Designing a nanobody against a helix-turn-helix regulator

The target is a helix-turn-helix transcriptional regulator from Bacilli, or possibly one domain of it: MCCWLLIYDSIKEKLITHLEVIVLEIVNHVQHYRKQANLTQEKLAQLAHVSRKTINSLERGHYTPSLLLALQISKILNLDINVIFSIKE

The starting nanobody, numbered sequentially along its chain: EVQLQASGGGFVQPGGSLRLSCAASGAISSDSNPGWFRQAPGKEREFVSAINGGSITIHYYADSVKGRFTISRDNSKNTVYLQMNSLRAEDTATYYCAWREVRSGSRFYAYWGQGTQVTVSS

In silico complex, binder last:
């Protein structure tokens, strides 16, 4: 008798569900487009009313920005929010 | 209503060049943000380039095309251009022009062209 069991099917379904959630990541291109707009991290932070450390941490991918911050960056760069931020699969 | 007509696609060898044009019919302010996107078969549509209107013009390029592609516009003709140099096989795609409406605070491209095919192959 092969080792396939209802337990294996249940574990597989849970793993697939877990992997689907884990695979959803946010990729941001803030540094790339900030530089093309000729802005320093300091200037972007000033315009967005956050610290430079916040911009640096965002650009290094250490956290997901709030919706407000993402919309502020889109407005400051005058670039579509979906160009700057995307969901990576 | 804005209607977009993209043209200039074709077949070209690697290393070659093409120039795409996209003419918009209707009133488009100088503050509008035209852009180019592309989609290869079986892939998601991806950003290529955008140009912002207004008193200070900013040119944006995706990392994959920066240094090879140049976006420009002619406001008197309501036309945006994409000069594509040093073309590679991976640039093969349908290229779409799009226009973002600025006055409503929109952050999305609301107007899209039909696309023009670019094929880069030996």
């Amino acid at each position: 008798m092969c080792c396939w069991l209802l337990i294996y099917d249940s574990i597989k379904e849970k793993l697939i569900t877990h992997l689907e959630v884990i695979v959803l990541e946010i990729v941001n291109h803030v540094q790339h487009y900030r530089k093309q707009a000729n802005l320093t991290q300091e200037k972007l932070a000033q315009l967005a009313h956050v610290s430079r450390k916040t911009i640096n941490s965002l650009e290094r991918g250490h956290y997901t920005p709030s919706l407000l911050l993402a919309l502020q960056i889109s407005k400051i760069l005058n670039l579509d929010i979906n160009v700057i931020f995307s969901i990576k699969e | 209503e804005v209607q977009l007509q993209a043209s200039g696609g074709g077949f070209v060898q690697p290393g070659g060049s093409l120039r795409l044009s996209c003419a918009a019919s209707g009133a488009i302010s100088s503050d509008s943000n035209p852009g180019w996107f592309r989609q290869a078969p079986g892939k998601e549509r991806e950003f290529v380039s955008a140009i912002n209107g207004g008193s200070i013009t900013i040119h944006y390029y995706a990392d994959s095309v920066k240094g090879r592609f140049t976006i420009s516009r002619d406001n008197s003709k309501n036309t945006v251009y994409l000069q594509m140099n040093s073309l590679r096989a991976e640039d093969t795609a349908t290229y779409y022009c799009a226009w973002r409406e600025v006055r409503s605070g929109s952050r999305f491209y609301a107007y899209w062209g039909q696309g023009t095919q670019v094929t880069v192959s030996s």

Every structure and change in binding described here is a computational prediction, not an experimental observation.

1. Q: What does Phe108Met do in the binder's CDR3 loop? A: Computed binding goes up, and the variant becomes the current lead. Phe108 only grazes the target's Asp80, Ile81 and Asn82, and Met108 keeps a similarly light touch on Asp80 and Asn82. A flexible chain may settle here more easily than a rigid ring, but the contacts show no clear cause.

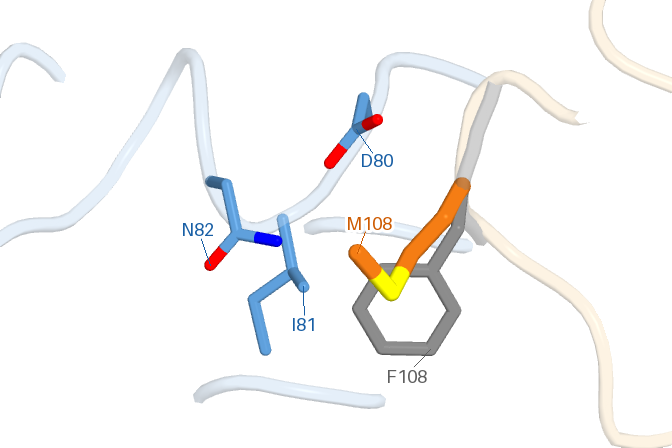
Phe108Met, with the old side chain in gray, the new one in orange and target residues Asp80, Ile81 and Asn82 in blue. Throughout, dashed lines are the polar contacts of just the one model drawn; the discussion ignores those that don't recur across predictions.

2. Q: How does Tyr109Arg fare, one position along? A: It ranks far lower than the current lead. Tyr109 rests against the target's Asp80 and hydrogen-bonds to it through its own backbone, whereas Arg109 finds no lasting contact, despite its complementary charge. New contacts elsewhere, including a salt bridge from binder Arg100 to Asp80, do not make up the difference.

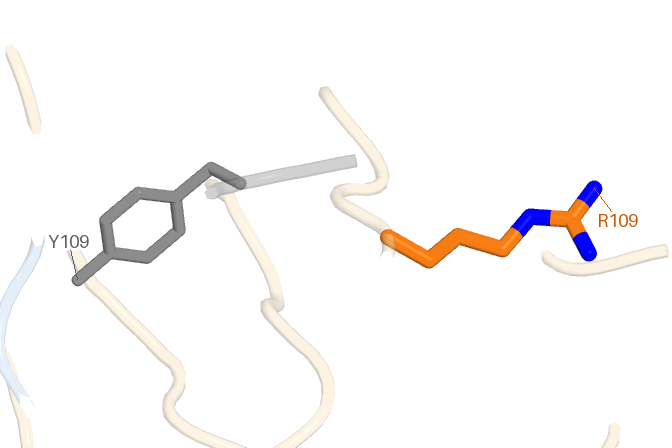
Tyr109Arg, with the old binder laid onto the new pose and no target residue near enough to draw.

3. Q: What happens with Asn33Tyr/Gly53Asn/Arg107Lys, one replacement in each CDR? A: The model finds this variant much less likely to bind. Tyr33 still hydrogen-bonds to the target's Asn78, but position 53 loses its faint contact there, and position 107 trades packing against target Lys75 for a brush with Asp80. The backbone bond from binder Tyr109 to Asp80 also disappears. No single replacement can be blamed.

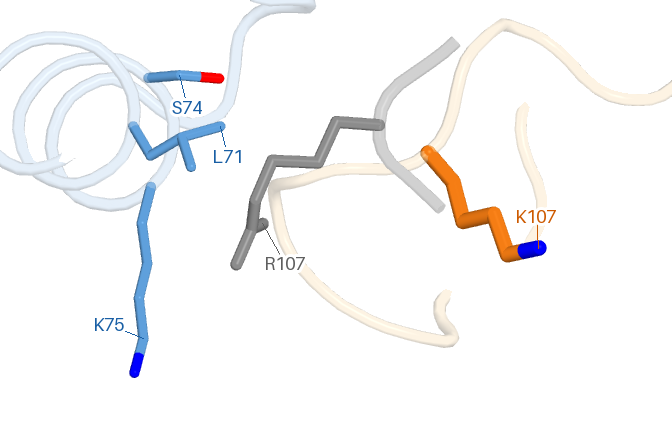
Arg107Lys, shown with target residues Leu71, Ser74 and Lys75.

4. Q: What about Asn52Thr in CDR2? A: It scores above the current lead and takes its place. Asn52 hydrogen-bonds to the target backbone at Leu77 and Asn78. Thr52 gives up those bonds but stays against Asn78, while binder Asn33 gains a bond to that residue's backbone. The compact threonine may let its neighbors settle more comfortably around Asn78.

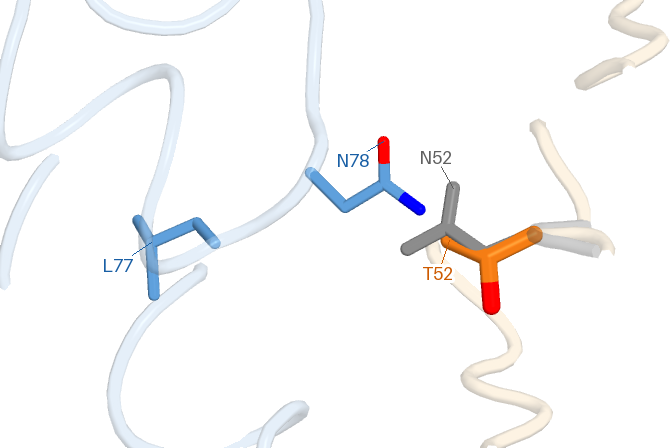
Asn52Thr beside the target's Leu77 and Asn78.

5. Q: Where does Ile56Val/Arg100Asn/Arg107Gln land? A: It ranks higher, and all three replacements carry forward. Position 56 in CDR2 has no steady contact either way. In CDR3, shortening Arg100 removes its hydrogen bonds to the target's Asn78 and its packing against Leu79 and Asp80. However, Gln107 lies against target Lys75, Asn78 and Leu79, where Arg107 had no stable hold in the preceding design. Binder Gly105 adds a backbone bond to Lys75, and Met108 meets target Ile81. The loop seems to reseat itself, though the credit belongs to the set.

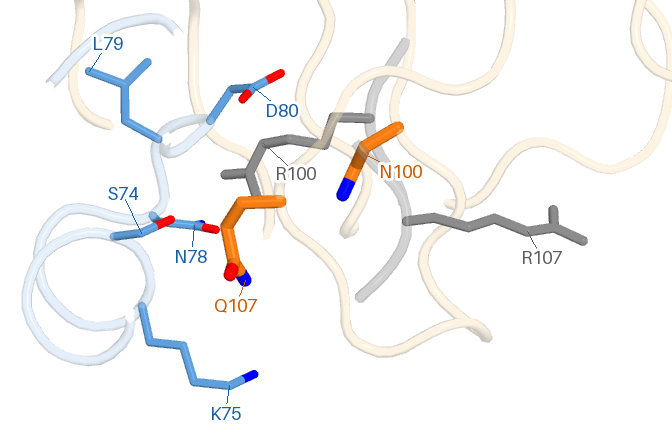
Arg107Gln and Arg100Asn with target Ser74, Lys75, Asn78, Leu79 and Asp80, the old binder laid onto the new pose.

6. Q: What comes of Asn33Tyr/Ala50Leu/Tyr109Pro? A: Computed binding drops sharply, and the model cannot place the binder reliably. In the current lead, Asn33 bonds to the target's Asn78, Ala50 in CDR2 skims Leu79, and Tyr109 holds Asp80. Proline lacks a backbone amide hydrogen and the other two replacements add bulk, so there are several plausible causes.

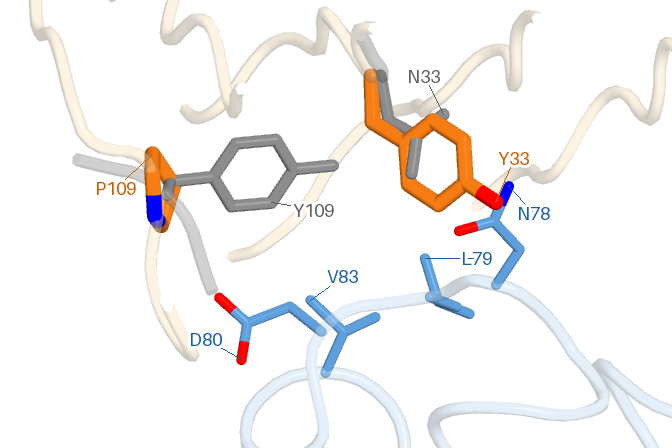
Tyr109Pro and Asn33Tyr laid onto the earlier pose, with target Asn78, Leu79, Asp80 and Val83.

7. Q: How does His59Leu in CDR2 compare? A: It ranks about level with the current lead, which keeps its histidine. Either side chain only just reaches the target's Gln36, suggesting that little depends on this position. The backbone bond from binder Gly105 to target Lys75 is lost at no evident cost.

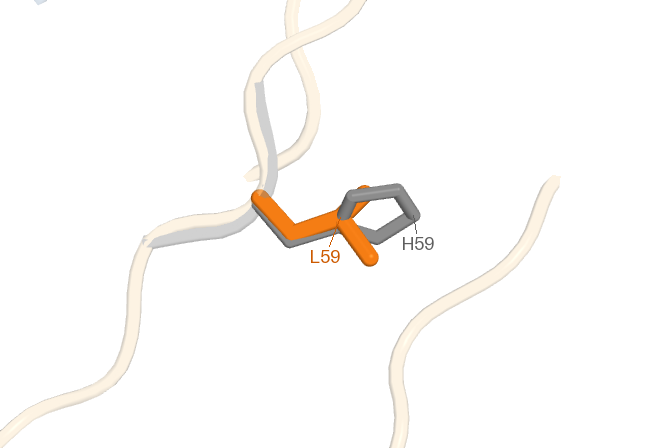
His59Leu, with no target residue close enough to be shown.

8. Q: What is the effect of Asn33Pro/Gly53Ser/Gly105Arg? A: The combination is predicted to diminish binding greatly. Pro33 cannot reproduce the asparagine's hydrogen bond to target Asn78, and Ser53 stays as marginal as the glycine was. Arg105 loses the bond to target Lys75, while binder Gln107 slips off Asn78 and Leu79. Removing glycines and adding proline could also reshape the loops, but this round does not separate those effects.

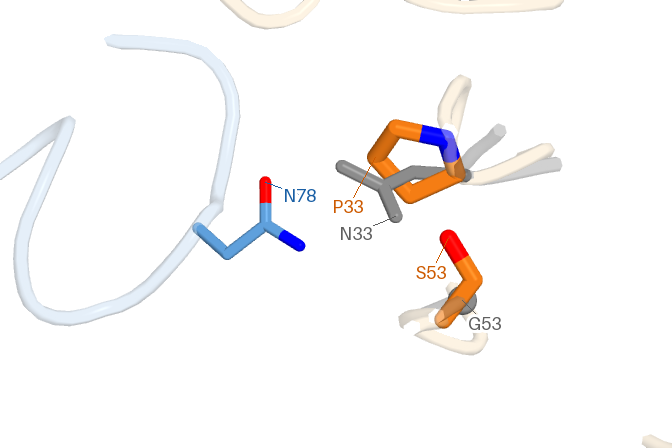
Asn33Pro and Gly53Ser near the target's Asn78.

9. Q: What does Gln107Leu do in CDR3? A: It scores below the current lead. Glutamine spans the target's Lys75, Asn78 and Leu79, while leucine keeps only Lys75. The binder also loses the Gly105 bond to Lys75 and the Met108 contact with Ile81. Leucine's forked tip may fit poorly here and loosen the surrounding loop.

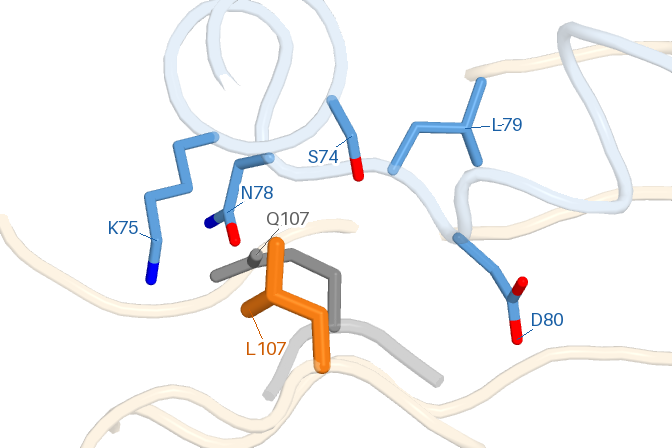
Gln107Leu with target residues Ser74, Lys75, Asn78, Leu79 and Asp80.

10. Q: And Asn33Ile/Gly105Lys/Tyr109Phe? A: This variant is far less likely to bind, by the model, and its position on the target is uncertain. The original residues hydrogen-bond to the target's Asn78, Lys75 and Asp80, respectively. Phenylalanine preserves the ring at 109, but with two other replacements present, the result cannot tell us whether tyrosine's hydroxyl matters.

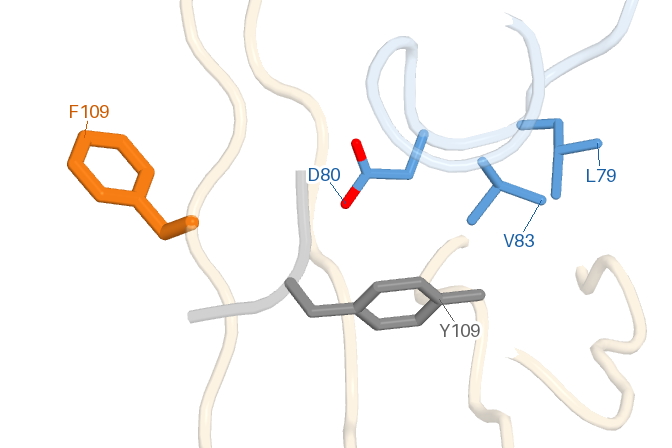
Tyr109Phe laid onto the earlier pose, alongside target Leu79, Asp80 and Val83.

11. Q: What happens with Tyr109Ser alone? A: Computed binding goes down steeply. Tyrosine supplies packing and a backbone hydrogen bond at the target's Asp80, and with serine no dependable complex emerges. Serine has a hydroxyl and the same backbone, so the large ring is probably what holds this stretch of CDR3 in place.

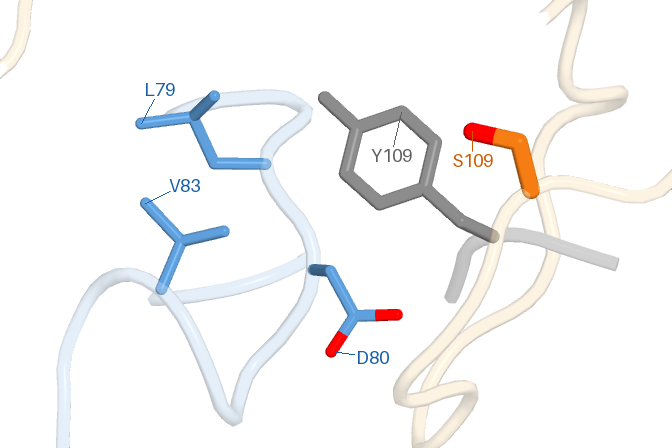
Tyr109Ser with the target's Leu79, Asp80 and Val83.

12. Q: How does Gly53Thr/His59Tyr/Tyr109Met turn out? A: It ranks much lower, with no trustworthy placement on the target. Gly53 and His59 make only glancing contact with target Asn78 and Gln36, respectively, whereas Tyr109 is firmly engaged with Asp80. Earlier rounds make the lost tyrosine a reasonable suspect, although the bulkier CDR2 residues may contribute.

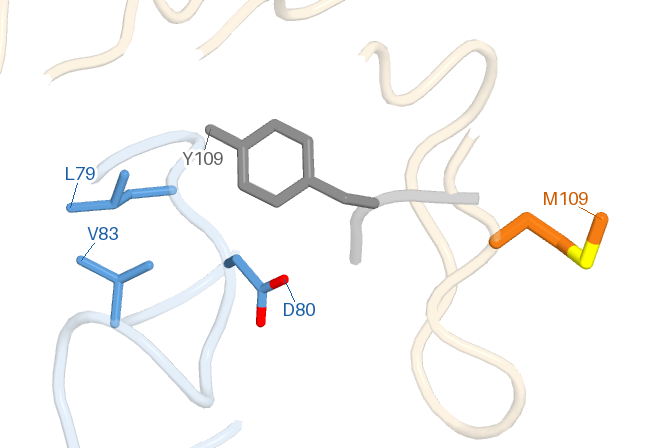
Tyr109Met superimposed on the earlier pose, with target Leu79, Asp80 and Val83.

13. Q: What does Thr52Glu bring to CDR2? A: It is predicted to diminish binding severely. Thr52 sits against the target's Asn78, and the glutamate variant has no convincing docked arrangement. A longer, negatively charged side chain may both crowd this spot and face the target's backbone carbonyl oxygens unfavorably.

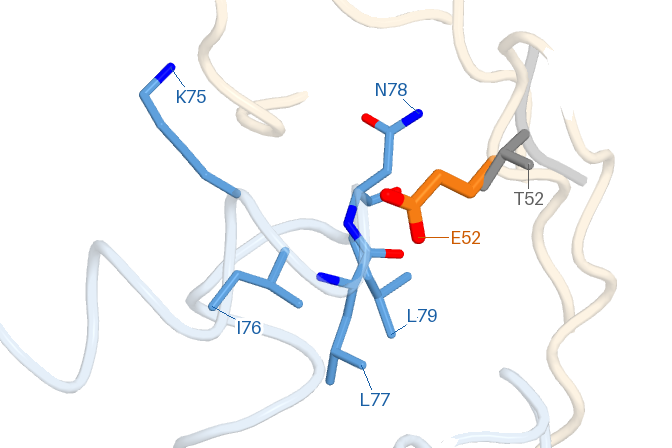
Thr52Glu laid onto the earlier pose, with target Lys75, Ile76, Leu77, Asn78 and Leu79.

14. Q: How about Thr52His at the same site? A: It scores far below the current lead. Threonine's contact with target Asn78 gives way to a complex the model cannot settle. Histidine is usually neutral, so charge alone is unlikely to explain this position. Limited room would fit all four residues seen here, with threonine ahead of asparagine and the two larger ones far behind.

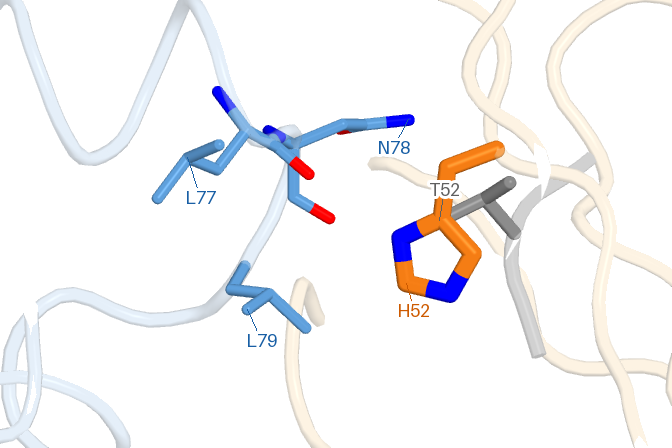
Thr52His next to target residues Leu77, Asn78 and Leu79.

15. Q: Where does Tyr109Lys leave the design? A: It is much less likely to bind, according to the model. Lys109 keeps none of tyrosine's hold on the target's Asp80. Binder Gly105 also lets go of Lys75, and Gln107 of Asn78 and Leu79. As with arginine, a positive charge near an aspartate appears to be no substitute for the ring's fit.

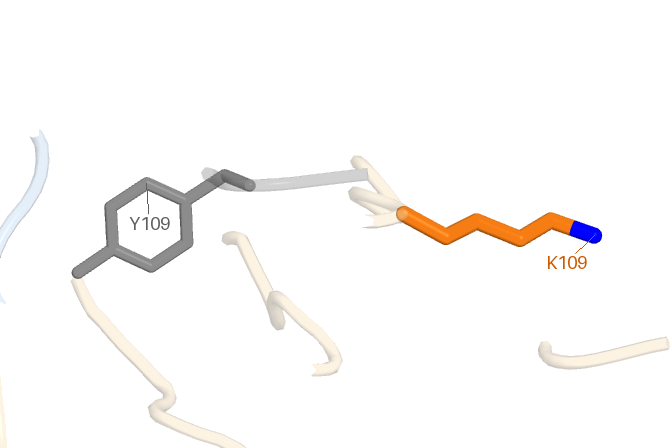
Tyr109Lys, with the old binder laid onto the new pose and no target residue within drawing range.

16. Q: What follows from Ile58Leu/His59Glu/Tyr109Asn? A: Computed binding falls a long way, and the binder's placement becomes unreliable. Beforehand, Ile58 in CDR2 leans on the target's Ala37, His59 brushes Gln36, and Tyr109 engages Asp80. The result matches the other losses of Tyr109, so it says little about either CDR2 replacement alone.

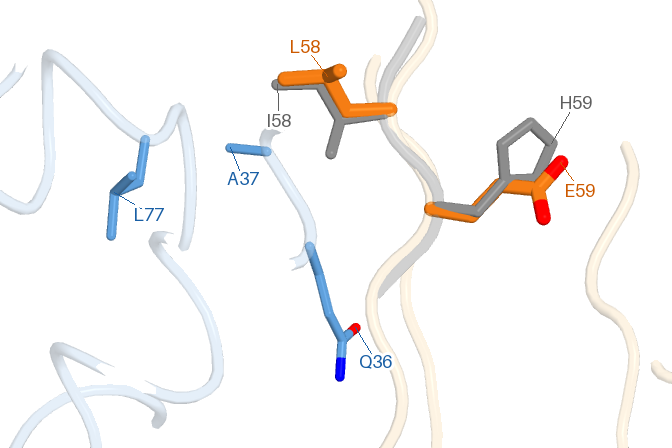
Ile58Leu and His59Glu laid onto the earlier pose, with target Gln36, Ala37 and Leu77.

17. Q: What does Asn33Asp do in CDR1? A: It ranks far lower than the current lead. Asn33 hydrogen-bonds to the target's Asn78, while the aspartate variant yields no credible bound structure. The two side chains are nearly the same shape, but aspartate is charged and cannot donate a hydrogen bond. That suggests the site favors a neutral donor.

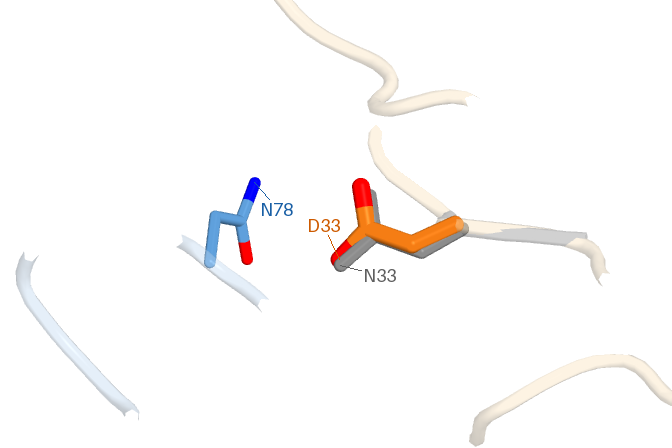
Asn33Asp superimposed on the earlier pose, beside target Asn78.

18. Q: How does Gln107Val fare? A: Computed binding is essentially unchanged, and the current lead keeps glutamine. Valine still lies against the target's Asn78 and Leu79, and meets Ser74 in place of Lys75. Since leucine loses Asn78 and Leu79 and ranks lower, covering that pair seems to matter more than polarity.

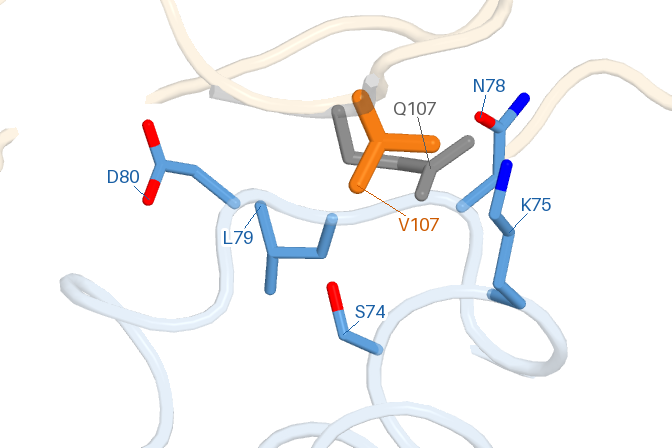
Gln107Val with the target's Ser74, Lys75, Asn78, Leu79 and Asp80.

The best design overall comes from round 5 and carries Asn52Thr/Ile56Val/Arg100Asn/Arg107Gln/Phe108Met. It ranks far higher than the starting nanobody, and the model is confident in its interface.

Its sequence is: EVQLQASGGGFVQPGGSLRLSCAASGAISSDSNPGWFRQAPGKEREFVSAITGGSVTIHYYADSVKGRFTISRDNSKNTVYLQMNSLRAEDTATYYCAWNEVRSGSQMYAYWGQGTQVTVSS

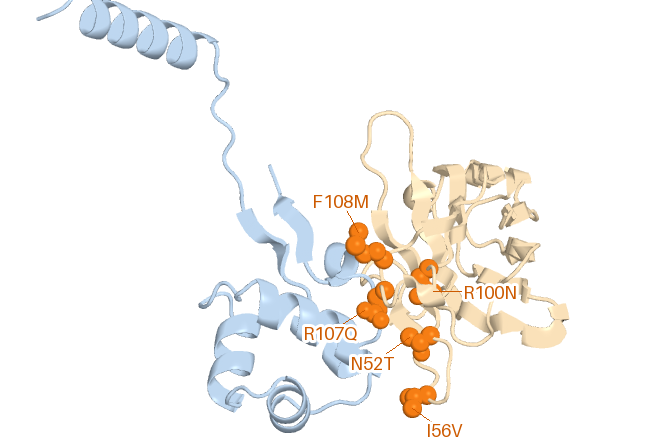
The whole final complex, with the target in pale blue, the binder in pale orange and side chains that differ from the start as orange spheres.

So what does this target want from a binder? The predictions favor a close fit around its Asn78, Leu79 and Asp80 loop. On the binder, that means a neutral asparagine at 33 to hydrogen-bond with Asn78, a compact threonine at 52 to sit against it, and tyrosine at 109 to hold Asp80. Glutamine or valine at 107 covers Asn78 and Leu79, and methionine is preferred to phenylalanine at 108, beside target Asp80 and Ile81.

The rest of the modelled interface comes largely from the nanobody framework. Binder Phe37 and Phe47 meet target Val83, and Phe47 also meets Tyr33. Binder Tyr60 lies across target Tyr33, Gln36, Ala37, Leu77 and Leu79, while the backbone of Tyr61 bonds to target His32 and Gln36. These framework residues are never replaced, so the case for keeping them rests on their contacts alone.

The predictions argue against glutamate or histidine at binder position 52, aspartate at 33, leucine at 107, and serine or a positive charge at 109. Every variant that gives up Asn33 or Tyr109, alone or with other replacements, ranks far lower.